Engineer: The target is a cyclic-phosphate processing Receiver domain-containing protein from unclassified Caudoviricetes.

Target sequence: MALSDYVLFLDDEREPAESLEHAEVARNYWEFVEIIEELGIPRHVAFDHDIGDDYYNGKKCAEYLAERFYDQPWDAKHFTYSIHSQNPVGAENIRAFLENMKRHFANE

Starting minibinder: SRREFLARLLRIFVREYRELREELGIEEEENPMAAALLAAEDVDEVMAGMSEEEIEEQLERFKREGRRLA

Backbone model:
Amino acid sequence: MALSDYVLFLDDEREPAESLEHAEVARNYWEFVEIIEELGIPRHVAFDHDIGDDYYNGKKCAEYLAERFYDQPWDAKHFTYSIHSQNPVGAENIRAFLENMKRHFANE
Amino acid sequence: SRREFLARLLRIFVREYRELREELGIEEEENPMAAALLAAEDVDEVMAGMSEEEIEEQLERFKREGRRLA
């Protein structure tokens, strides 16, 4: 699954900033999965952590996304992300996970 | 095809729902089709007997139940 030319904004309530006005929007984990399975891996994801579900949160979304990169490791090098969560522990968990993933694929 | 897409999604959702139920210690499932999917060794065999509409219905049901339980 190659990177697709779109941005995915993950947030249960907020709308993306004007700079991301054409982003696809996922309101929960299930929508995040559906969009990626339909459209492919986005070139950029804007993450929130707290999306209305303690188990299916932004970290779980990042873990699902990483599974897609194991089948297509080249794409991880060109993938970018941002984090707009106001939960500092959740934001750091997402960041640490994704940076570890990108480091892993950089050695491929 | 649309059916192949829906089947791919349902396979993912069944896996996630199995994991959630194990994490929460839930063993019961009242919906017969969902029970068959959750118990199946080969989810694809169960889905082969399902219409596209039945697959869509189960996808919506798993999303609703996953949000409710988690």

Analyst: Every structure and binding effect discussed here is a computational prediction, not a measurement.

Engineer: The first mutant changes Glu16 to Arg in the binder's first helix. The glutamate hydrogen-bonds to the target's Tyr29 and, through backbone, Tyr56, rests against those rings and Trp30, and forms a salt bridge with Lys60.

Analyst: It is predicted to bind more weakly, and no reliable pose emerges. Arginine probably fits poorly among the rings and puts a positive charge near the target's Lys60. The starting design remains the current lead.

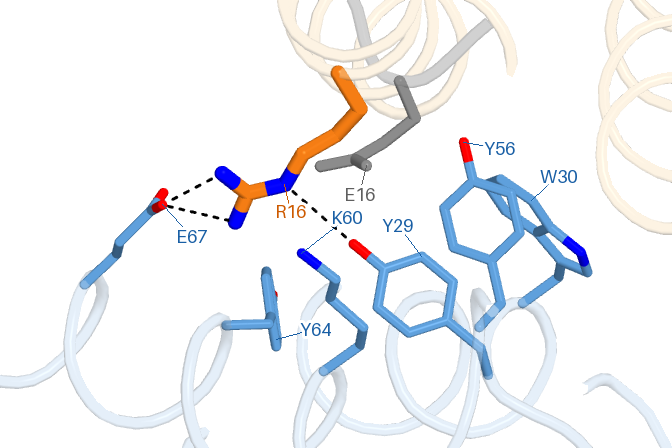
Glu16 to Arg near the target's Tyr29, Trp30, Tyr56 and Lys60, with the old side chain gray, the new one orange and target residues blue. Each close-up shows one of several predicted models, with close polar atoms joined by dashes; the discussion ignores those that don't recur across predictions.

Engineer: What about Asn31 to Asp, in a binder loop with no steady target contact?

Analyst: The prediction is essentially unchanged. Aspartate makes no lasting contact either, so the added charge seems to matter little. It is not kept.

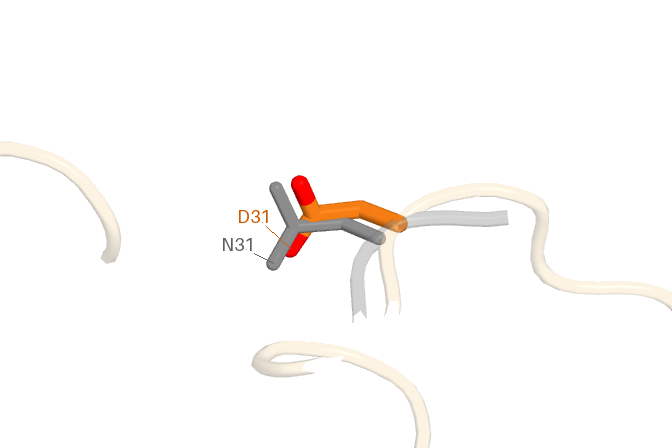
Asn31 to Asp, with no target residue close enough to draw.

Engineer: In the binder's fourth helix, Arg67 only grazes the target's Asn28 and Asp53. How does Arg67 to Met fare?

Analyst: It comes out about level. Methionine brushes the target's Trp30 and Asp53, apparently trading one marginal contact for another. Arginine stays.

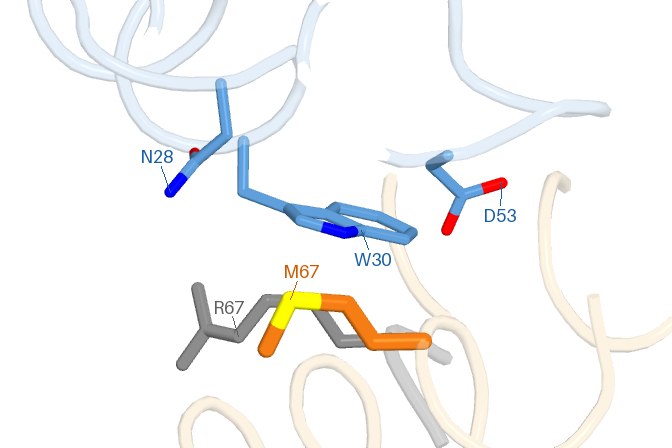
Arg67 to Met beside the target's Asn28, Trp30 and Asp53.

Engineer: Next are Lys63 to Glu and Ala70 to Leu together. Lys63, in the fourth helix, lies on the target's Trp30 and pairs with Glu34. Ala70, at the binder's tip, skims the target's Asp53 and Tyr55.

Analyst: This mutant falls behind in the prediction, without a trustworthy pose. Glutamate would turn attraction to the target's Glu34 into repulsion, though the bulkier leucine could also be responsible.

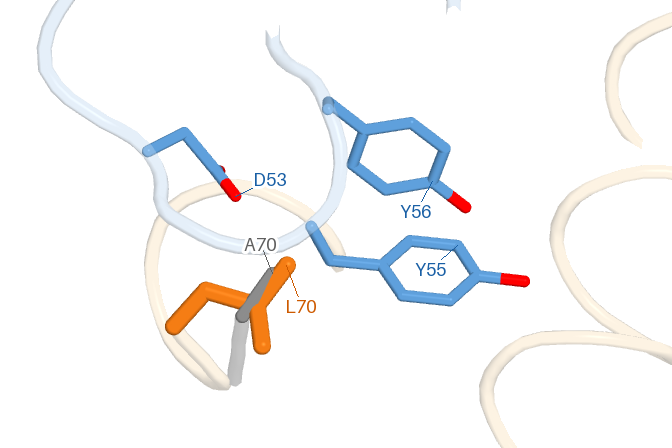
Ala70 to Leu near the target's Asp53, Tyr55 and Tyr56.

Engineer: And Arg61 to Tyr? That fourth-helix arginine has no stable contact with the target.

Analyst: It is predicted to bind more tightly and becomes the current lead. The tyrosine makes no steady contact either, but the binder's Arg67 now settles against the target's Trp30. The effect may be indirect, through how the helix sits.

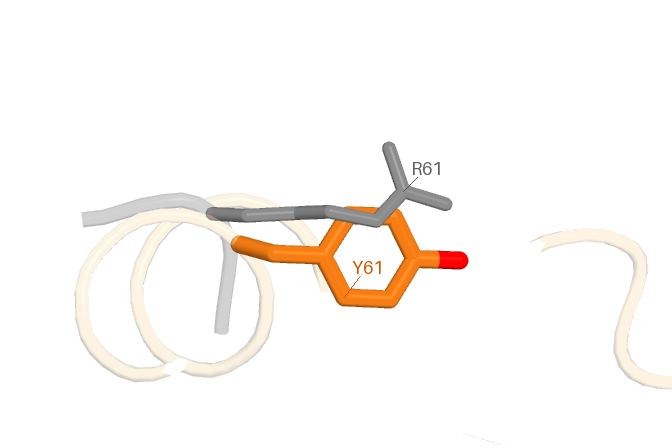
Arg61 to Tyr, with no target residue within drawing range.

Engineer: Then comes Val14 to Ala, in the first helix, also without steady target contact.

Analyst: That comes out ahead in the prediction and joins Tyr61 in the current lead. Alanine stays off the target, while the binder's Phe13 gains contact with Val33 and its Arg67 forms a salt bridge with Asp53. Alanine favors helices more than valine does, which may help seat those residues.

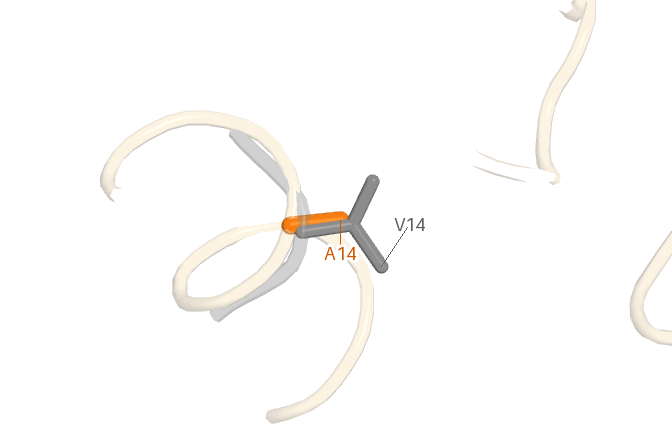
Val14 to Ala, with no target residue near enough to show.

Engineer: What of Arg8 to Phe with Arg15 to Tyr, both in the first helix? Arg8 makes a salt bridge with the target's Glu37 and hydrogen-bonds to its backbone. Arg15 pairs with the target's Glu67.

Analyst: The mutant is predicted to bind far more weakly, and its placement is uncertain. Neither ring supplies a positive charge for those glutamates, a likely cause, but the two effects cannot be separated.

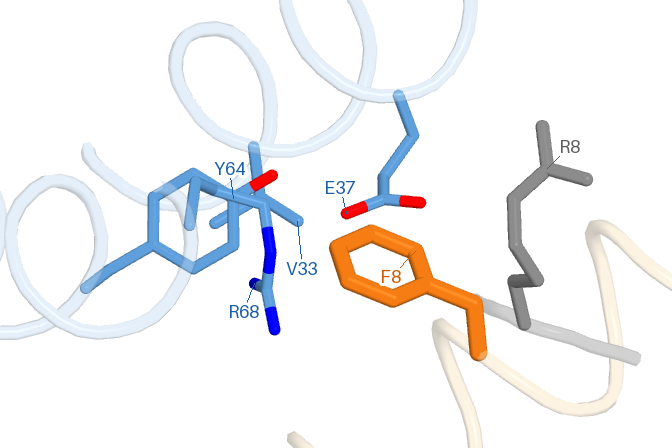
Arg8 to Phe, laid onto the current lead's pose, near the target's Val33, Glu37, Tyr64 and Arg68.

Engineer: The binder's Leu20, further along that helix, nestles against the target's Tyr55 and Tyr56. What does Leu20 to Pro do?

Analyst: It lands far behind in the prediction, with no dependable pose. Proline offers the rings less hydrophobic surface and lacks the backbone hydrogen a helix needs, so both contact and helix probably suffer.

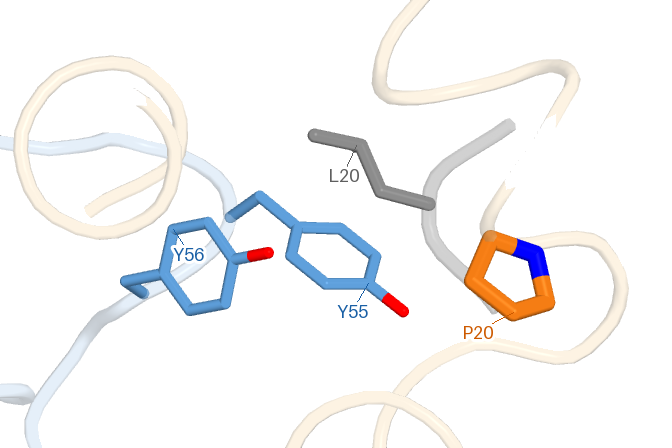
Leu20 to Pro, overlaid on the current lead's pose, beside the target's Tyr55 and Tyr56.

Engineer: Now Leu9 to Ile with Arg67 to Met. Leu9, in the first helix, touches the target's Val33, Glu34 and Glu37. Arg67 has its Trp30 contact and Asp53 salt bridge.

Analyst: The pair is predicted to bind more weakly. Isoleucine keeps the glutamate contacts but misses Val33, methionine only grazes Trp30 and Asp53, and the binder's Ala70 loses a contact with the target's Tyr56. Either the altered branching or the lost charge could explain it.

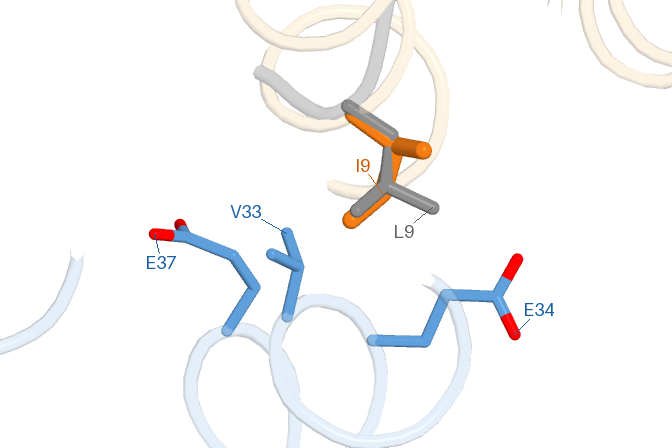
Leu9 to Ile beside the target's Val33, Glu34 and Glu37.

Engineer: How about Glu23 to Phe, where the first helix just reaches the target's Tyr55?

Analyst: Predicted binding is about the same. Phenylalanine does rest on Tyr55, but the fuller contact brings no evident benefit, so glutamate stays.

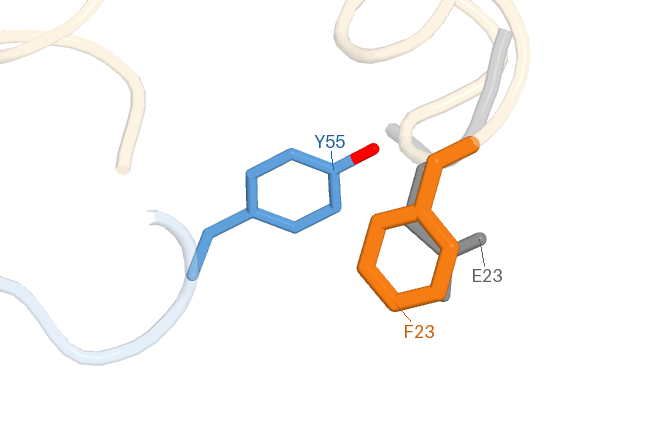
Glu23 to Phe next to the target's Tyr55.

Engineer: Next is Glu16 to Val with Leu59 to Ile. Glu16 touches the target's Tyr29 and keeps its hydrogen bonds to Tyr29 and Tyr56 and its bridge to Lys60. Leu59, in the fourth helix, has no steady target contact.

Analyst: This comes out far ahead in the prediction, and both replacements enter the current lead. Valine sits against the target's Tyr29, Trp30 and Tyr56, while Ile59 stays off the target. The binder's Glu19 gains a hydrogen bond to Tyr56 and its Leu24 meets Tyr55. Less favorably, its Ala70 loses Tyr56 and its Glu60 approaches the target's like-charged Glu34. A compact nonpolar group plausibly suits the aromatic cluster better than a charged one, though Ile59 may share the credit.

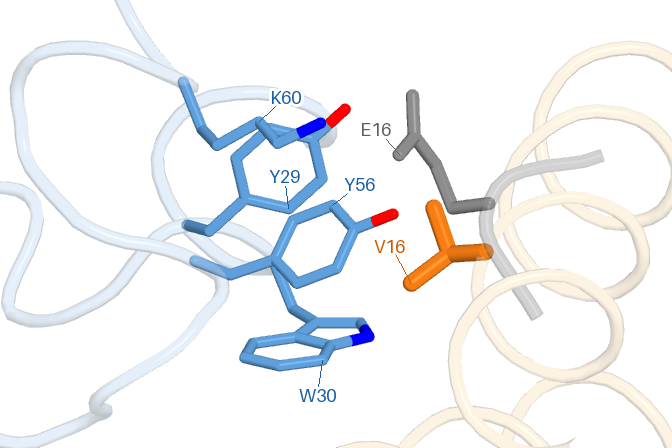
Glu16 to Val among the target's Tyr29, Trp30, Tyr56 and Lys60.

Engineer: What does Arg67 to Met do alone on this lead? The arginine now lies against the target's Asn28, Trp30 and Asp53, with the salt bridge to Asp53.

Analyst: Here it is predicted to bind more weakly. Methionine keeps only Trp30. The same replacement was neutral when arginine merely grazed the target, which suggests the charge matters once it is positioned to pair with Asp53.

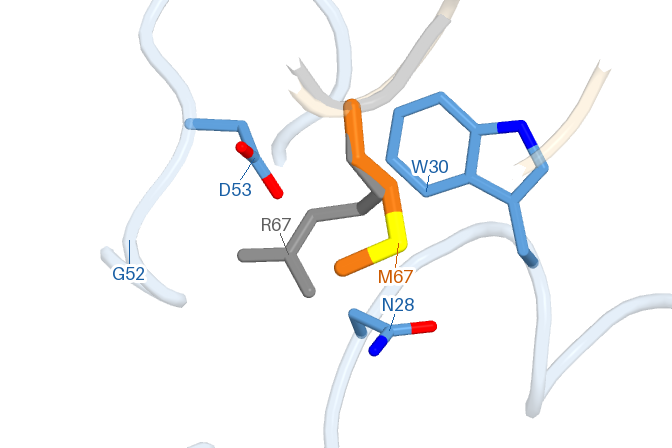
Arg67 to Met near the target's Asn28, Trp30, Gly52 and Asp53.

Engineer: Take Phe13 to Ile with Glu23 to Arg, both in the first helix. Phe13 covers the target's Trp30, Val33 and Glu34, and Glu23 now leans on Tyr55.

Analyst: That drops far behind in the prediction, and no convincing pose forms. Isoleucine probably cannot span the patch that the ring covers. Position 23 tolerated phenylalanine earlier, but arginine there may still contribute.

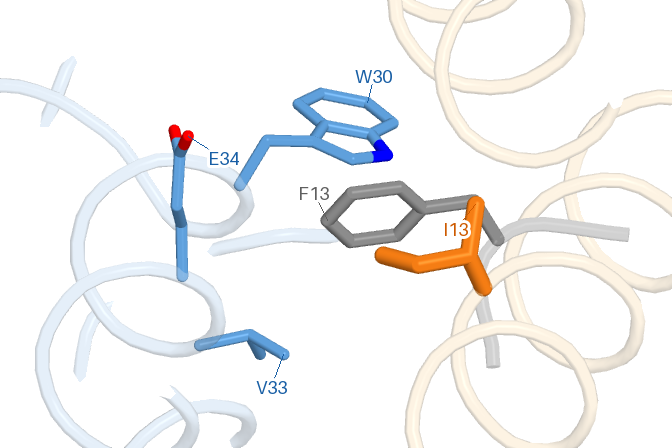
Phe13 to Ile beside the target's Trp30, Val33 and Glu34.

Engineer: And Val16 to Glu with Gly66 to Lys? Val16 sits against the target's Tyr29, Trp30 and Tyr56, while Gly66, in the fourth helix, lightly touches Trp30.

Analyst: Predicted binding is much weaker, with no reliable pose. Glutamate returns a charge to the aromatic cluster, and lysine may crowd Trp30 where glycine left room. The result fits a preference for valine without isolating it.

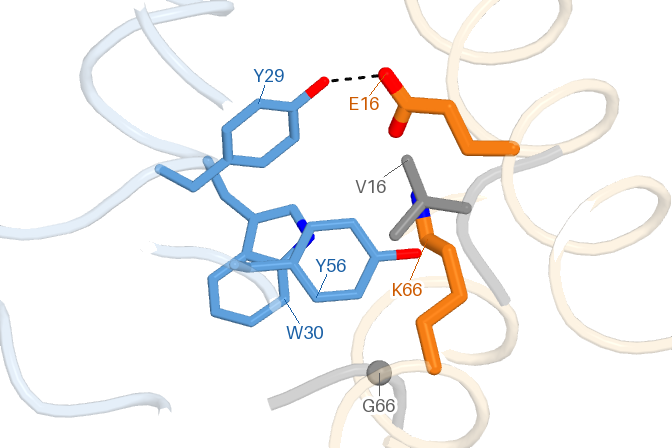
Val16 to Glu and Gly66 to Lys, with the target's Tyr29, Trp30 and Tyr56.

Engineer: What about Arg8 to Met alone? The arginine still has its salt bridge and backbone hydrogen bond with the target's Glu37.

Analyst: It is predicted to bind far more weakly. Methionine still touches Glu37 but makes neither polar interaction. A long side chain is apparently not enough without arginine's charged, hydrogen-bonding tip.

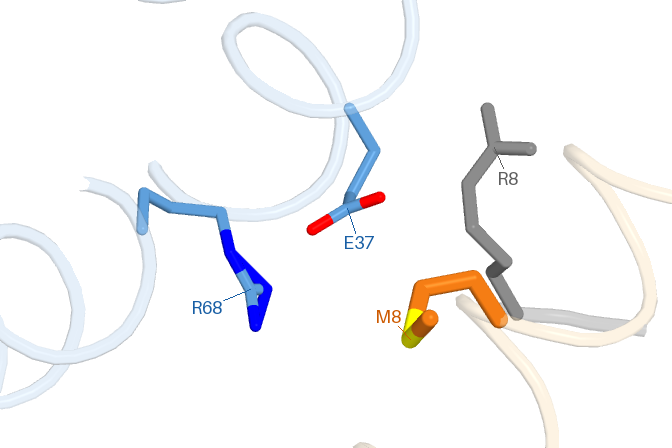
Arg8 to Met near the target's Glu37 and Arg68.

Engineer: Early in the first helix, Phe5 lies across the target's Glu37 and Glu38. How does Phe5 to Tyr do?

Analyst: It finishes far behind in the prediction, with its pose in doubt. The added hydroxyl may be hard to accommodate there, but the contacts do not explain so large an effect.

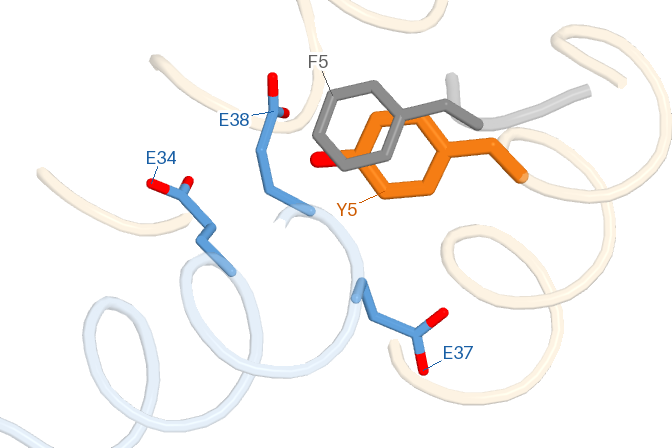
Phe5 to Tyr beside the target's Glu34, Glu37 and Glu38.

Engineer: And Leu20 to Ser, where the leucine still meets the target's Tyr55 and Tyr56?

Analyst: This is predicted to bind much more weakly, and no credible pose appears. Serine is small and polar and distorts a helix less than proline. Together, the two mutants suggest that leucine's hydrophobic bulk matters.

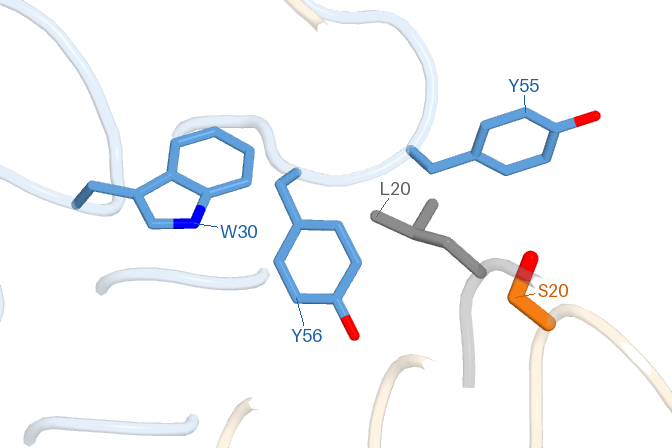
Leu20 to Ser, placed on the current lead's pose, near the target's Trp30, Tyr55 and Tyr56.

Engineer: Which design is best overall?

Analyst: The one carrying Val14 to Ala, Glu16 to Val, Leu59 to Ile and Arg61 to Tyr. It is predicted to bind far more tightly than the start, with a confidently modelled interface.

Final sequence: SRREFLARLLRIFARVYRELREELGIEEEENPMAAALLAAEDVDEVMAGMSEEEIEEQIEYFKREGRRLA

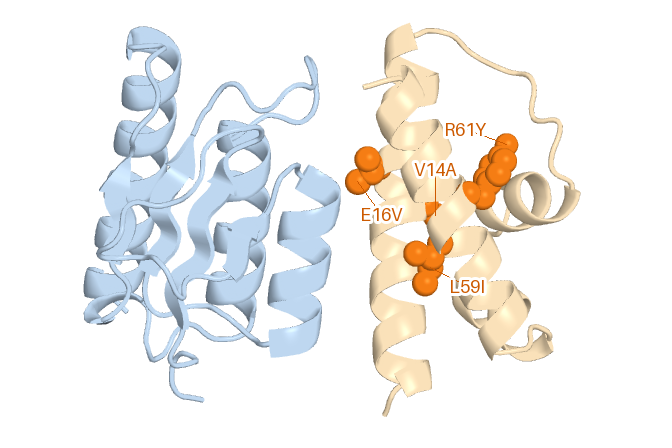
The final complex, with the target pale blue, the binder pale orange and side chains that differ from the start as orange spheres.

Engineer: So what does this target want from a binder?

Analyst: The predictions favor nonpolar side chains from the binder's first helix against the target's aromatic surface: Phe13 on Trp30 and Val33, compact Val16 among Tyr29, Trp30 and Tyr56, and Leu20 on Tyr55 and Tyr56. The binder's Phe5, Leu9 and Ile12 extend the contact around the target's Glu37.

They also favor positive charges facing the target's acids, most clearly the binder's Arg8 at Glu37 and Arg67 at Asp53. Its Lys63 at Glu34 and Arg15 at Glu67 fit that pattern, although they, like Leu9 and Phe13, were changed only in pairs. Binder positions off the interface can help too, as Ala14 and Tyr61 do.

The predictions argue against a charge at binder position 16, proline or serine at 20, tyrosine at 5, and removing a positive charge from a salt bridge with one of those acids.